Nanobody design against mRNA interferase

Target, mRNA interferase: MSKTIKQIPKRGEIWLVDYNYKPKKGKERDLEIESYIKKIRPSVVVSNDAQNEYDEEIIVVPLSSRGLEIIRPHELLIKKNKENGLDDDSKILFNRLRNIEKDTRLGDERIGVVSKEITKEVKEKLKLVLDLED

Starting nanobody, numbered sequentially along the chain: QVQLVESGGGLVQAGGSLRLSCAASGLTFYTVFVGWFRQAPGKEREFVAAILLGGRLAYADSVKGRFTISRDNSKNTQYLQMNSLKPEDTAVYYCAAALLDGASGLSDILYWGQGTQVTVSS

Predicted structure:
């Protein structure tokens, strides 16, 4: 069967990401749907576009719609809108930055794109988390 | 609104083949699972095959090597090709989909088709 052509992820896009779901051996023949779904989160692509196009792995940061009453220093509030495609207001969890395999862990196409203002804040949060200040 | 419509079931002799189709509407970019389950009389519904996020394929051990799941995105349709059928494959086959509800990843929604009967005679 021919494969669907996948979009190439770009920095600042939001994608669904499967975070390392692995079936448990106790039911080797079964996919546990609830466990699978719990490992999927919308995530912002933060790696550069040369890596995003040519490397097997990209770097992403997950979103959560929980805990919005407190936004910690390594978190960034992002309000849902048409352009970013989020269903709920969320926070970006920069302490959960992670590389993922592009071909097996991403959905087929992006959910949306963060604004230029959010992109600028993402840069500052990454500097904070990775201790990159001059 | 998600709607799933199965077709292609029927009666076939052991060793034969059938191809099931599932026409879907209402799926979104938040779709994380599309696949097939089956239920034989007196048994619990069991997983058969799915296309996961990223296009990865998953199969129950009992059907590996005999069944092939595929999709045609231009028609919003997925297919289950069933070869080398055995009497124990007799069941109602259900198409199912799950969509992630919101950014939290805490909700799951499972939508079911009406089912299509597959009967394998010896």
């Amino acid at each position: 069967m021919s494969k669907t052509i996948k979009q190439i992820p770009k920095r600042g896009e939001i994608w669904l990401v499967d975070y390392n779901y692995k079936p448990k051996k106790g039911k080797e023949r079964d996919l546990e749907i609830e466990s699978y779904i719990k490992k999927i989160r919308p995530s912002v692509v933060v790696s550069n576009d040369a890596q995003n196009e040519y490397d097997e792995e990209i770097i992403v940061v997950p979103l959560s719609s929980r805990g919005l009453e407190i936004i910690r220093p390594h978190e960034l509030l992002i309000k849902k809108n048409k352009e970013n495609g989020l269903d709920d207001d969320s926070k970006i969890l920069f302490n959960r930055l992670r590389n993922i395999e592009k071909d097996t862990r991403l959905g087929d196409e992006r959910i949306g794109v963060v604004s230029k203002e959010i992109t600028k804040e993402v840069k500052e949060k990454l500097k904070l988390v990775l201790d990159l200040e001059d | 609104q998600v709607q799933l419509v199965e077709s292609g079931g029927g009666l076939v002799q052991a060793g034969g083949s059938l191809r099931l189709s599932c026409a879907a509407s209402g799926l979104t970019f938040y779709t994380v699972f599309v696949g097939w389950f089956r239920q034989a009389p007196g048994k619990e519904r069991e997983f058969v095959a799915a296309i996961l996020l990223g296009g990865r394929l998953a199969y129950a051990d009992s059907v590996k090597g005999r069944f092939t799941i595929s999709r045609d995105n231009s028609k919003n349709t997925q297919y289950l090709q069933m070869n080398s059928l055995k009497p124990e494959d007799t069941a109602v086959y259900y198409c199912a989909a799950a969509l992630l509800d919101g950014a939290s990843g805490l909700s799951d929604i499972l939508y079911w088709g009406q089912g299509t009967q597959v009967t394998v005679s010896s």

All structures and outcomes described here were predicted computationally, and none has been tested by experiment.

1. The binder swaps Thr31→Met in CDR1 and Gly102→Ala in CDR3 made the modelled interaction much weaker than that of the starting design. Thr31 had only grazed target Leu16, and Gly102 had lain at the edge of target Asp87 and Asp88. The candidate could not be placed reliably on the target. Both swaps added bulk, so crowding was possible, but neither could be singled out. Both were dropped.

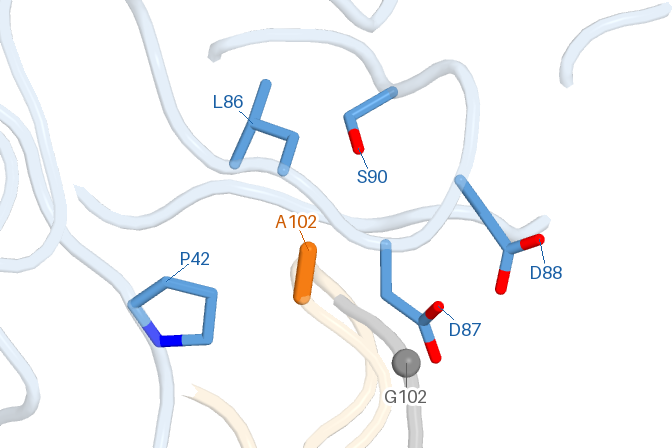
Binder Gly102→Ala near target Pro42, Asp87 and Asp88, with the old residue gray, the new one orange and the target's residues blue. Only one of the repeated predictions is pictured each time, with dashes for its possible hydrogen bonds; the discussion ignores those that don't recur across predictions.

2. With Leu110→Ile in the binder's CDR3, the predicted interaction weakened sharply. Leu110 had made no lasting contact with the target, and the candidate had no dependable pose, so contacts did not explain the loss. Isoleucine branches closer to the backbone and may have altered the loop's shape. Leucine stayed.

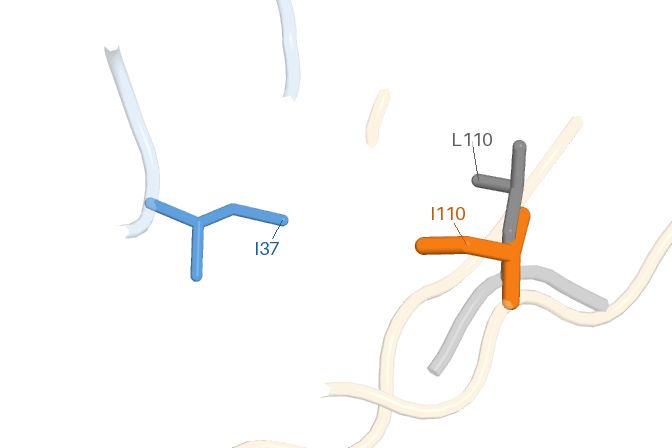
Binder Leu110→Ile, laid onto the earlier design's pose, with target Ile37.

3. Gly54→Gln in the binder's CDR2 gave a far weaker modelled interaction. The glycine backbone had hydrogen-bonded to target Lys6 and to the backbone of target Leu106, whereas the glutamine candidate found no clear position. Such a close approach of the main chain probably left little room for a side chain. Glycine was retained.

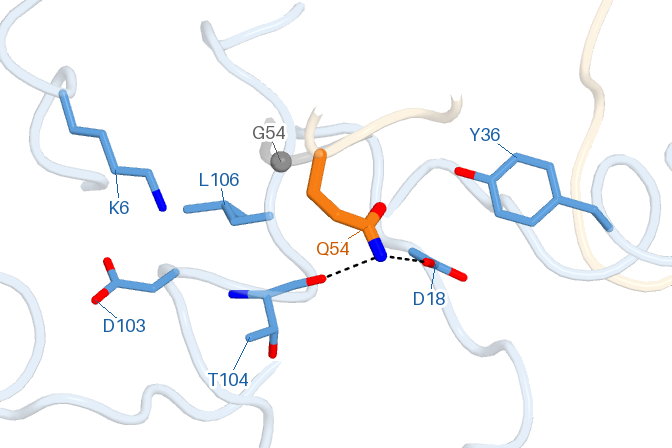
Binder Gly54→Gln among target Lys6, Asp18, Thr104 and Leu106.

4. Two swaps in the binder's CDR3, Ser104→Thr and Leu106→Val, weakened the computed interaction. The backbone of Ser104 had hydrogen-bonded to target Ser65, and binder Leu106 had rested against target Arg66. The new placement was too uncertain to read. Both replacements branch next to the backbone and may have strained the loop, although their effects could not be separated. Neither was kept.

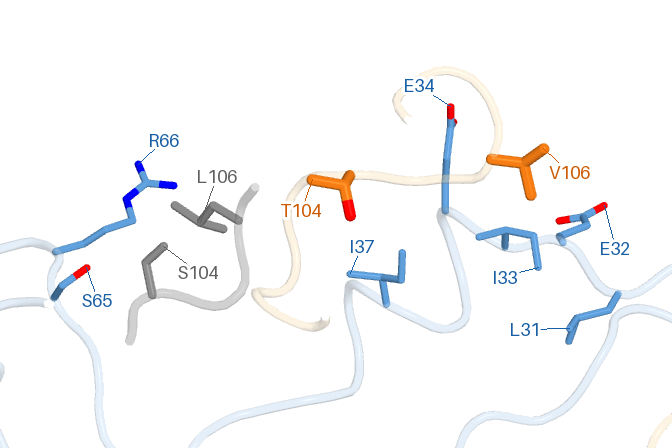
Binder Ser104→Thr and Leu106→Val, overlaid on the earlier pose, with target Ile37, Ser65 and Arg66.

5. Leu53→Tyr and Arg56→Asn, both in the binder's CDR2, left the modelled interaction much weaker. Leu53 had nestled among target Leu16, Val17, Asp18, Leu106 and Gly107, with a backbone hydrogen bond to target Tyr36. Arg56 had formed a salt bridge with target Asp18 and a hydrogen bond to the backbone of target Thr104. No trustworthy pose emerged. Tyrosine may have been too large for the leucine's niche, or asparagine too short to reach the arginine's partners. The pair was discarded.

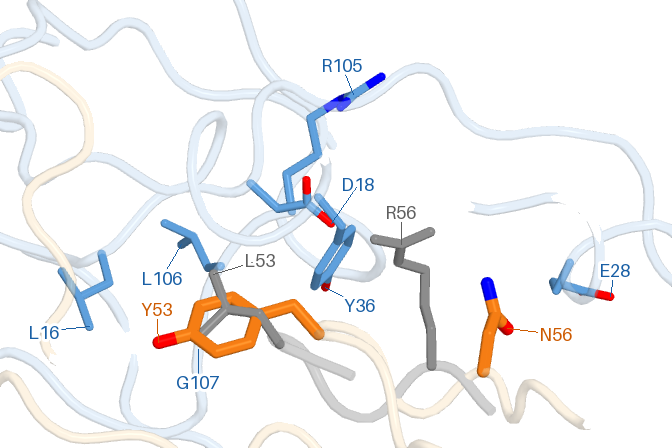
Binder Leu53→Tyr and Arg56→Asn with target Leu16, Asp18, Tyr36 and Leu106.

6. The predicted interaction became far weaker with Ala98→Val and Leu100→Thr in the binder's CDR3. Ala98 had just brushed target Ile37, while Leu100 had leaned on target Ile40. The candidate did not settle into a reliable position. Small, polar threonine would be expected to cover that hydrophobic surface poorly, though the larger valine could also have been responsible. Both swaps were dropped.

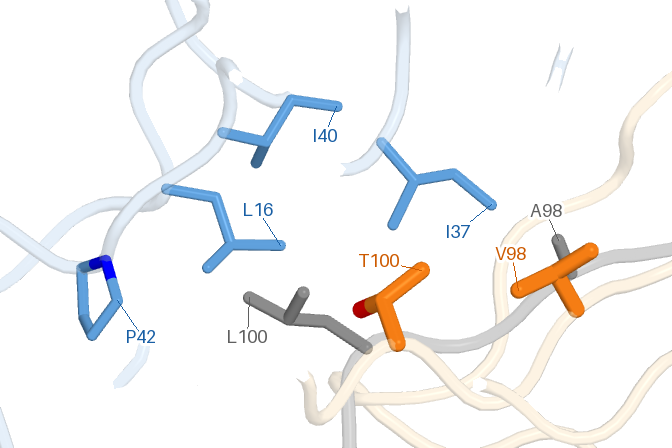
Binder Ala98→Val and Leu100→Thr, superimposed on the earlier pose, with target Leu16, Ile37, Ile40 and Pro42.

7. Gly105→Ser in the binder's CDR3 greatly weakened the modelled interaction. Glycine had made only glancing contact with target Ile40, and the candidate's pose was uncertain, so the contacts offered no explanation. The starting sequence remained the best design so far.

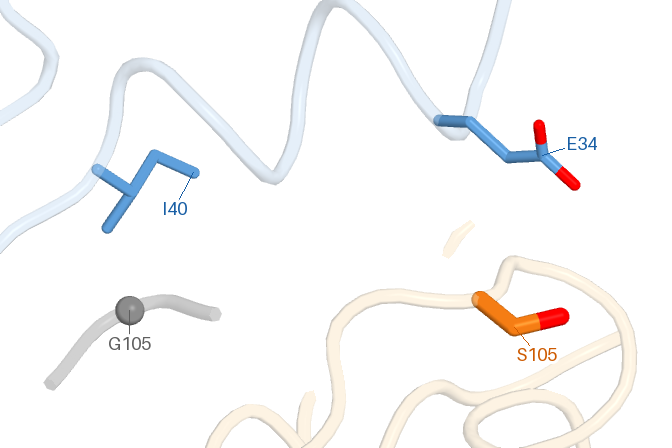
Binder Gly105→Ser, laid onto the earlier pose, with target Glu34 and Ile40.

8. Asp101→Ser in the binder's CDR3 made the modelled interaction much stronger. The aspartate had sat close to target Asp87, putting two negative charges side by side. Serine touched the same residue only lightly, so the gain probably came from relieving repulsion. This candidate became the best design so far.

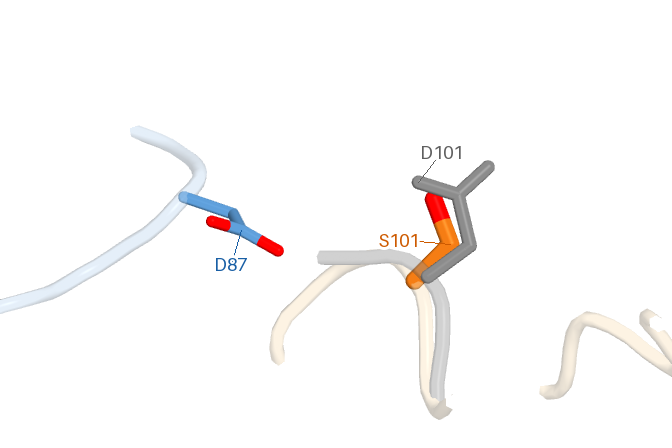
Binder Asp101→Ser beside target Asp87.

9. After Gly102→Glu in the binder's CDR3, the computed interaction was weaker. Glycine had skimmed target Ser65, Asp87 and Asp88. Glutamate pressed against Ser65 and hydrogen-bonded to it, and binder Ile109 gained contact with target Ile37. However, binder Ala103 came away from target Pro42, Leu63 and Ser64. That loss, along with a new negative charge near two target aspartates, may have outweighed the added bond. The swap was not kept.

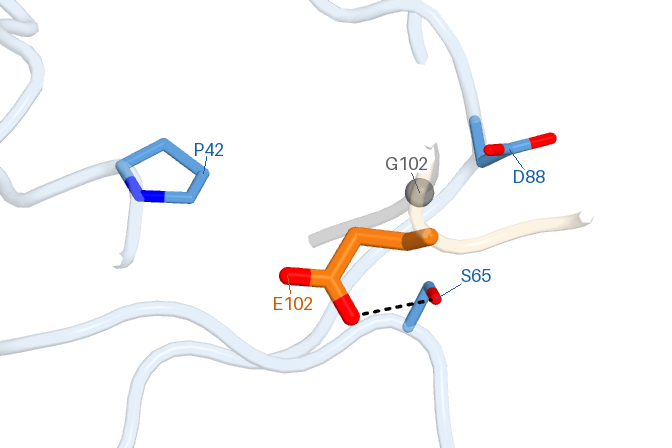
Binder Gly102→Glu with target Pro42, Ser65 and Asp88.

10. A far weaker predicted interaction followed Leu106→Asp in the binder's CDR3. In the best design so far, this leucine had no persistent target contact. Aspartate formed salt bridges with target Arg41 and Arg66, yet binder Ala103 again lost its packing against target Pro42 and Leu63. The new pairs may have drawn the loop out of a better arrangement, and exposed salt bridges often contribute little because water competes for the charges. Leucine was retained.

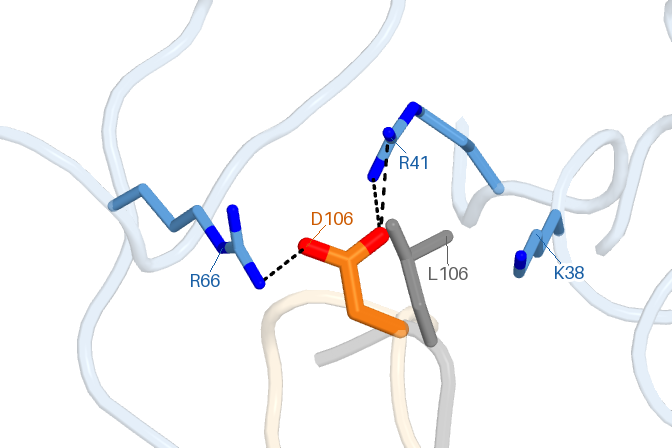
Binder Leu106→Asp with target Lys38, Arg41 and Arg66.

11. Phe29→Lys in the binder's CDR1 strengthened the modelled interaction. Both side chains lay against target Glu109 and Ile111. Lysine's long carbon chain could plausibly preserve that packing while bringing a positive charge toward an acidic patch, although it formed no salt bridge. Elsewhere, binder Arg56 no longer sat near the like charge of target Arg105, while binder Leu53 and Ser104 lost contact with target Ile40 and Arg66, respectively. Lys29 was carried forward with Ser101.

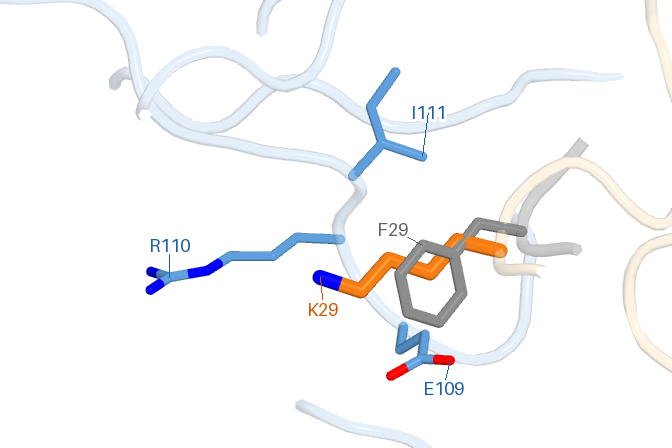
Binder Phe29→Lys beside target Glu109, Arg110 and Ile111.

12. With the binder swaps Arg56→Gln in CDR2 and Leu100→Tyr in CDR3, the predicted interaction grew stronger. Glutamine gave up the salt bridge to target Asp18, but stayed against target Thr104 and hydrogen-bonded to the backbone of target Asp103. Tyrosine covered target Leu16, Ile40 and Pro42, which the leucine had by then only grazed. Binder Ser101 and the Gly102 backbone gained hydrogen bonds to target Asp87, while binder Tyr30 lost contact with target Leu16 and Asp87. The ring probably filled the hydrophobic patch better, but neither swap was tested alone. Both entered the best design so far.

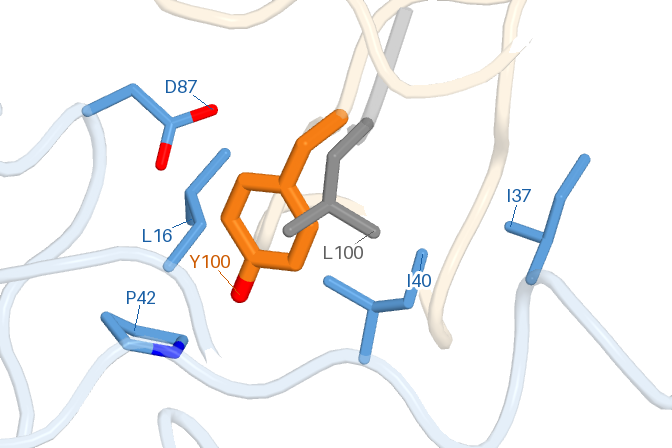
Binder Leu100→Tyr with target Leu16, Ile40, Pro42 and Asp87.

13. Gly105→Pro in the binder's CDR3 left the modelled interaction about the same. Neither residue held a steady contact with the target. Binder Ala103 gained contact with target Asp88, while binder Leu53 parted from target Leu106 and binder Asp61 lost its backbone hydrogen bond to target Asp30. Tolerance of rigid proline suggested that this version of the loop did not need glycine here, despite the earlier result with serine. The swap was not adopted.

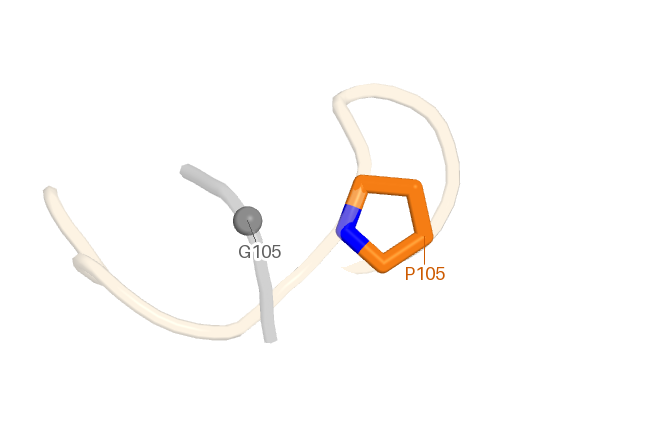
Binder Gly105→Pro, with the old binder laid onto the new pose and no target residue near enough to draw.

14. The computed interaction weakened with the binder swaps Leu52→Phe in CDR2 and Asp108→Glu in CDR3. Leu52 had touched target Leu31 and Tyr36, whereas phenylalanine kept Tyr36 but traded Leu31 for target Arg29. Binder Phe33 also lost target Leu31, and the backbone bond from binder Asp61 to target Asp30 disappeared. Neither acid at binder position 108 engaged the target steadily. Poorer packing around Leu31 was a plausible cause, though the swaps were not separated. Both were dropped.

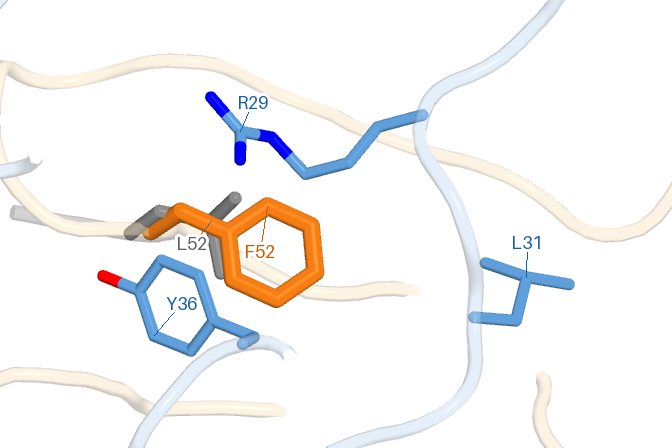
Binder Leu52→Phe with target Arg29, Leu31 and Tyr36.

15. Gly54→His in the binder's CDR2, together with Tyr100→Met in CDR3, made the modelled interaction much weaker. The binder shifted on the target. Histidine lay against target Thr104 and Arg105 and bonded to the Thr104 backbone, but the glycine's bond to target Lys6 was gone. Methionine reached only target Ile40, leaving Leu16 and Pro42, and binder Ser101 lost its bond to target Asp87. Bulk at position 54, loss of the ring at 100, or both may have displaced the binder. Neither swap was kept.

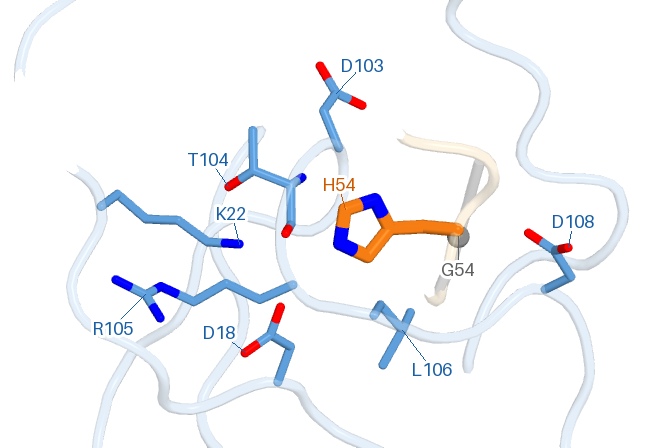
Binder Gly54→His with target Asp103, Thr104, Arg105 and Leu106.

16. Combining Phe33→Tyr in the binder's CDR1 with Ser101→Asn in CDR3 gave a weaker predicted interaction. Phe33 had rested on target Leu31 and Ile33, while tyrosine met target Ile33 and Tyr36. Asparagine lacked serine's hydrogen bond to target Asp87 and merely brushed that residue and its neighbor Asp88. Either loss could have mattered, and a new bond from binder Gln56 to the backbone of target Thr104 apparently did not compensate. The candidate was set aside.

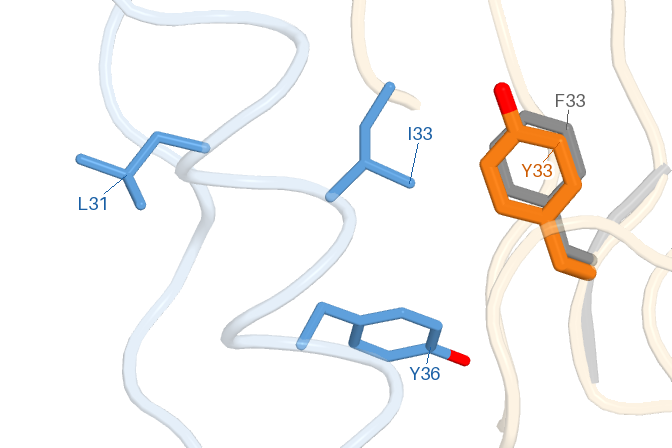
Binder Phe33→Tyr with target Leu31, Ile33 and Tyr36.

17. The modelled interaction was essentially unchanged by Tyr100→Phe and Gly105→Glu in the binder's CDR3. Phenylalanine covered target Leu16, Ile40 and Pro42 as tyrosine had, suggesting that the ring mattered more than its hydroxyl. Binder position 105 again had no stable partner on the target. The best design so far kept Tyr100 and Gly105.

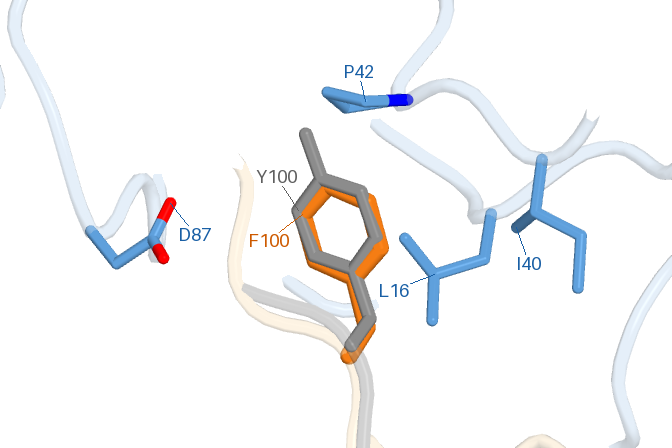
Binder Tyr100→Phe with target Leu16, Ile40, Pro42 and Asp87.

18. Lys29→Arg in the binder's CDR1 made no appreciable difference to the predicted interaction. Each residue lay along target Glu109 and Ile111 and hydrogen-bonded to the Ile111 backbone. The two long, positively charged side chains appeared interchangeable here, and lysine stayed.

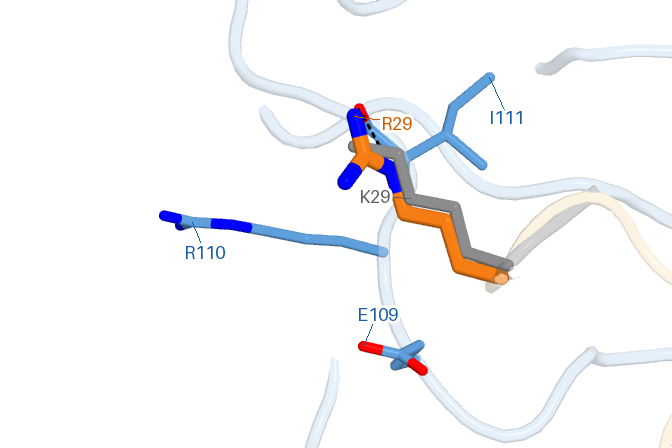
Binder Lys29→Arg beside target Glu109, Arg110 and Ile111.

The best design overall was candidate 12, carrying Phe29→Lys, Arg56→Gln, Leu100→Tyr and Asp101→Ser. Its modelled interaction was much stronger than that of the starting nanobody, and its interface was predicted with confidence.

Final sequence: QVQLVESGGGLVQAGGSLRLSCAASGLTKYTVFVGWFRQAPGKEREFVAAILLGGQLAYADSVKGRFTISRDNSKNTQYLQMNSLKPEDTAVYYCAAALYSGASGLSDILYWGQGTQVTVSS

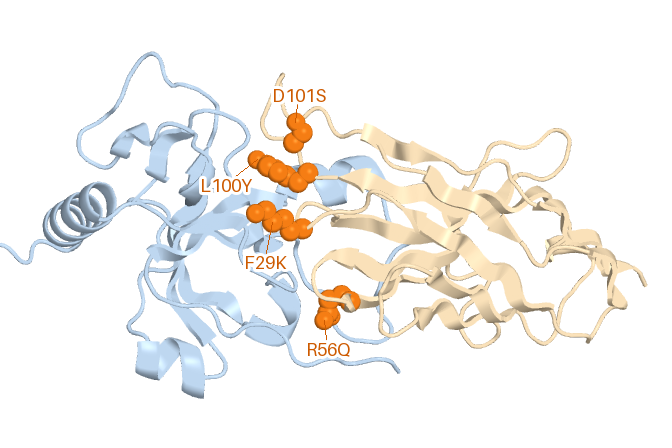
The whole final complex, with the target pale blue, the binder pale orange and the side chains that differ from the start shown as orange spheres.

Against this target, the predictions favored a hydrophobic center. An aromatic ring at binder position 100, either tyrosine or phenylalanine, covered target Leu16, Ile40 and Pro42. Binder Val32, Phe33, Phe47 and Leu52 between them covered target Leu31, Ile33, Tyr36 and Ile40. Binder Leu53 fitted beside target Leu16 and Leu106, with Gly54 bonding through its backbone to target Lys6.

Around that center, the predictions favored side chains compatible with the target's acids. Small, neutral Ser101 on the binder faced target Asp87, and lysine or arginine at binder position 29 lay beside target Glu109. Binder Tyr30 and Gln56 bonded to the backbones of target Gly85 and Asp103, respectively. The binder's framework added salt bridges from Lys64 to target Glu28 and from Arg71 and Lys75 to target Asp108.

The models disfavored negative charge at binder positions 101, 102 and 106, even where it formed new bonds, along with bulky replacements for Gly54 and isoleucine at 110. Candidates that loosened the packing on target Leu31 or Pro42 were also predicted to bind more weakly. Binder position 105 depended on context: serine fared badly in the starting design, whereas proline and glutamate were tolerated later.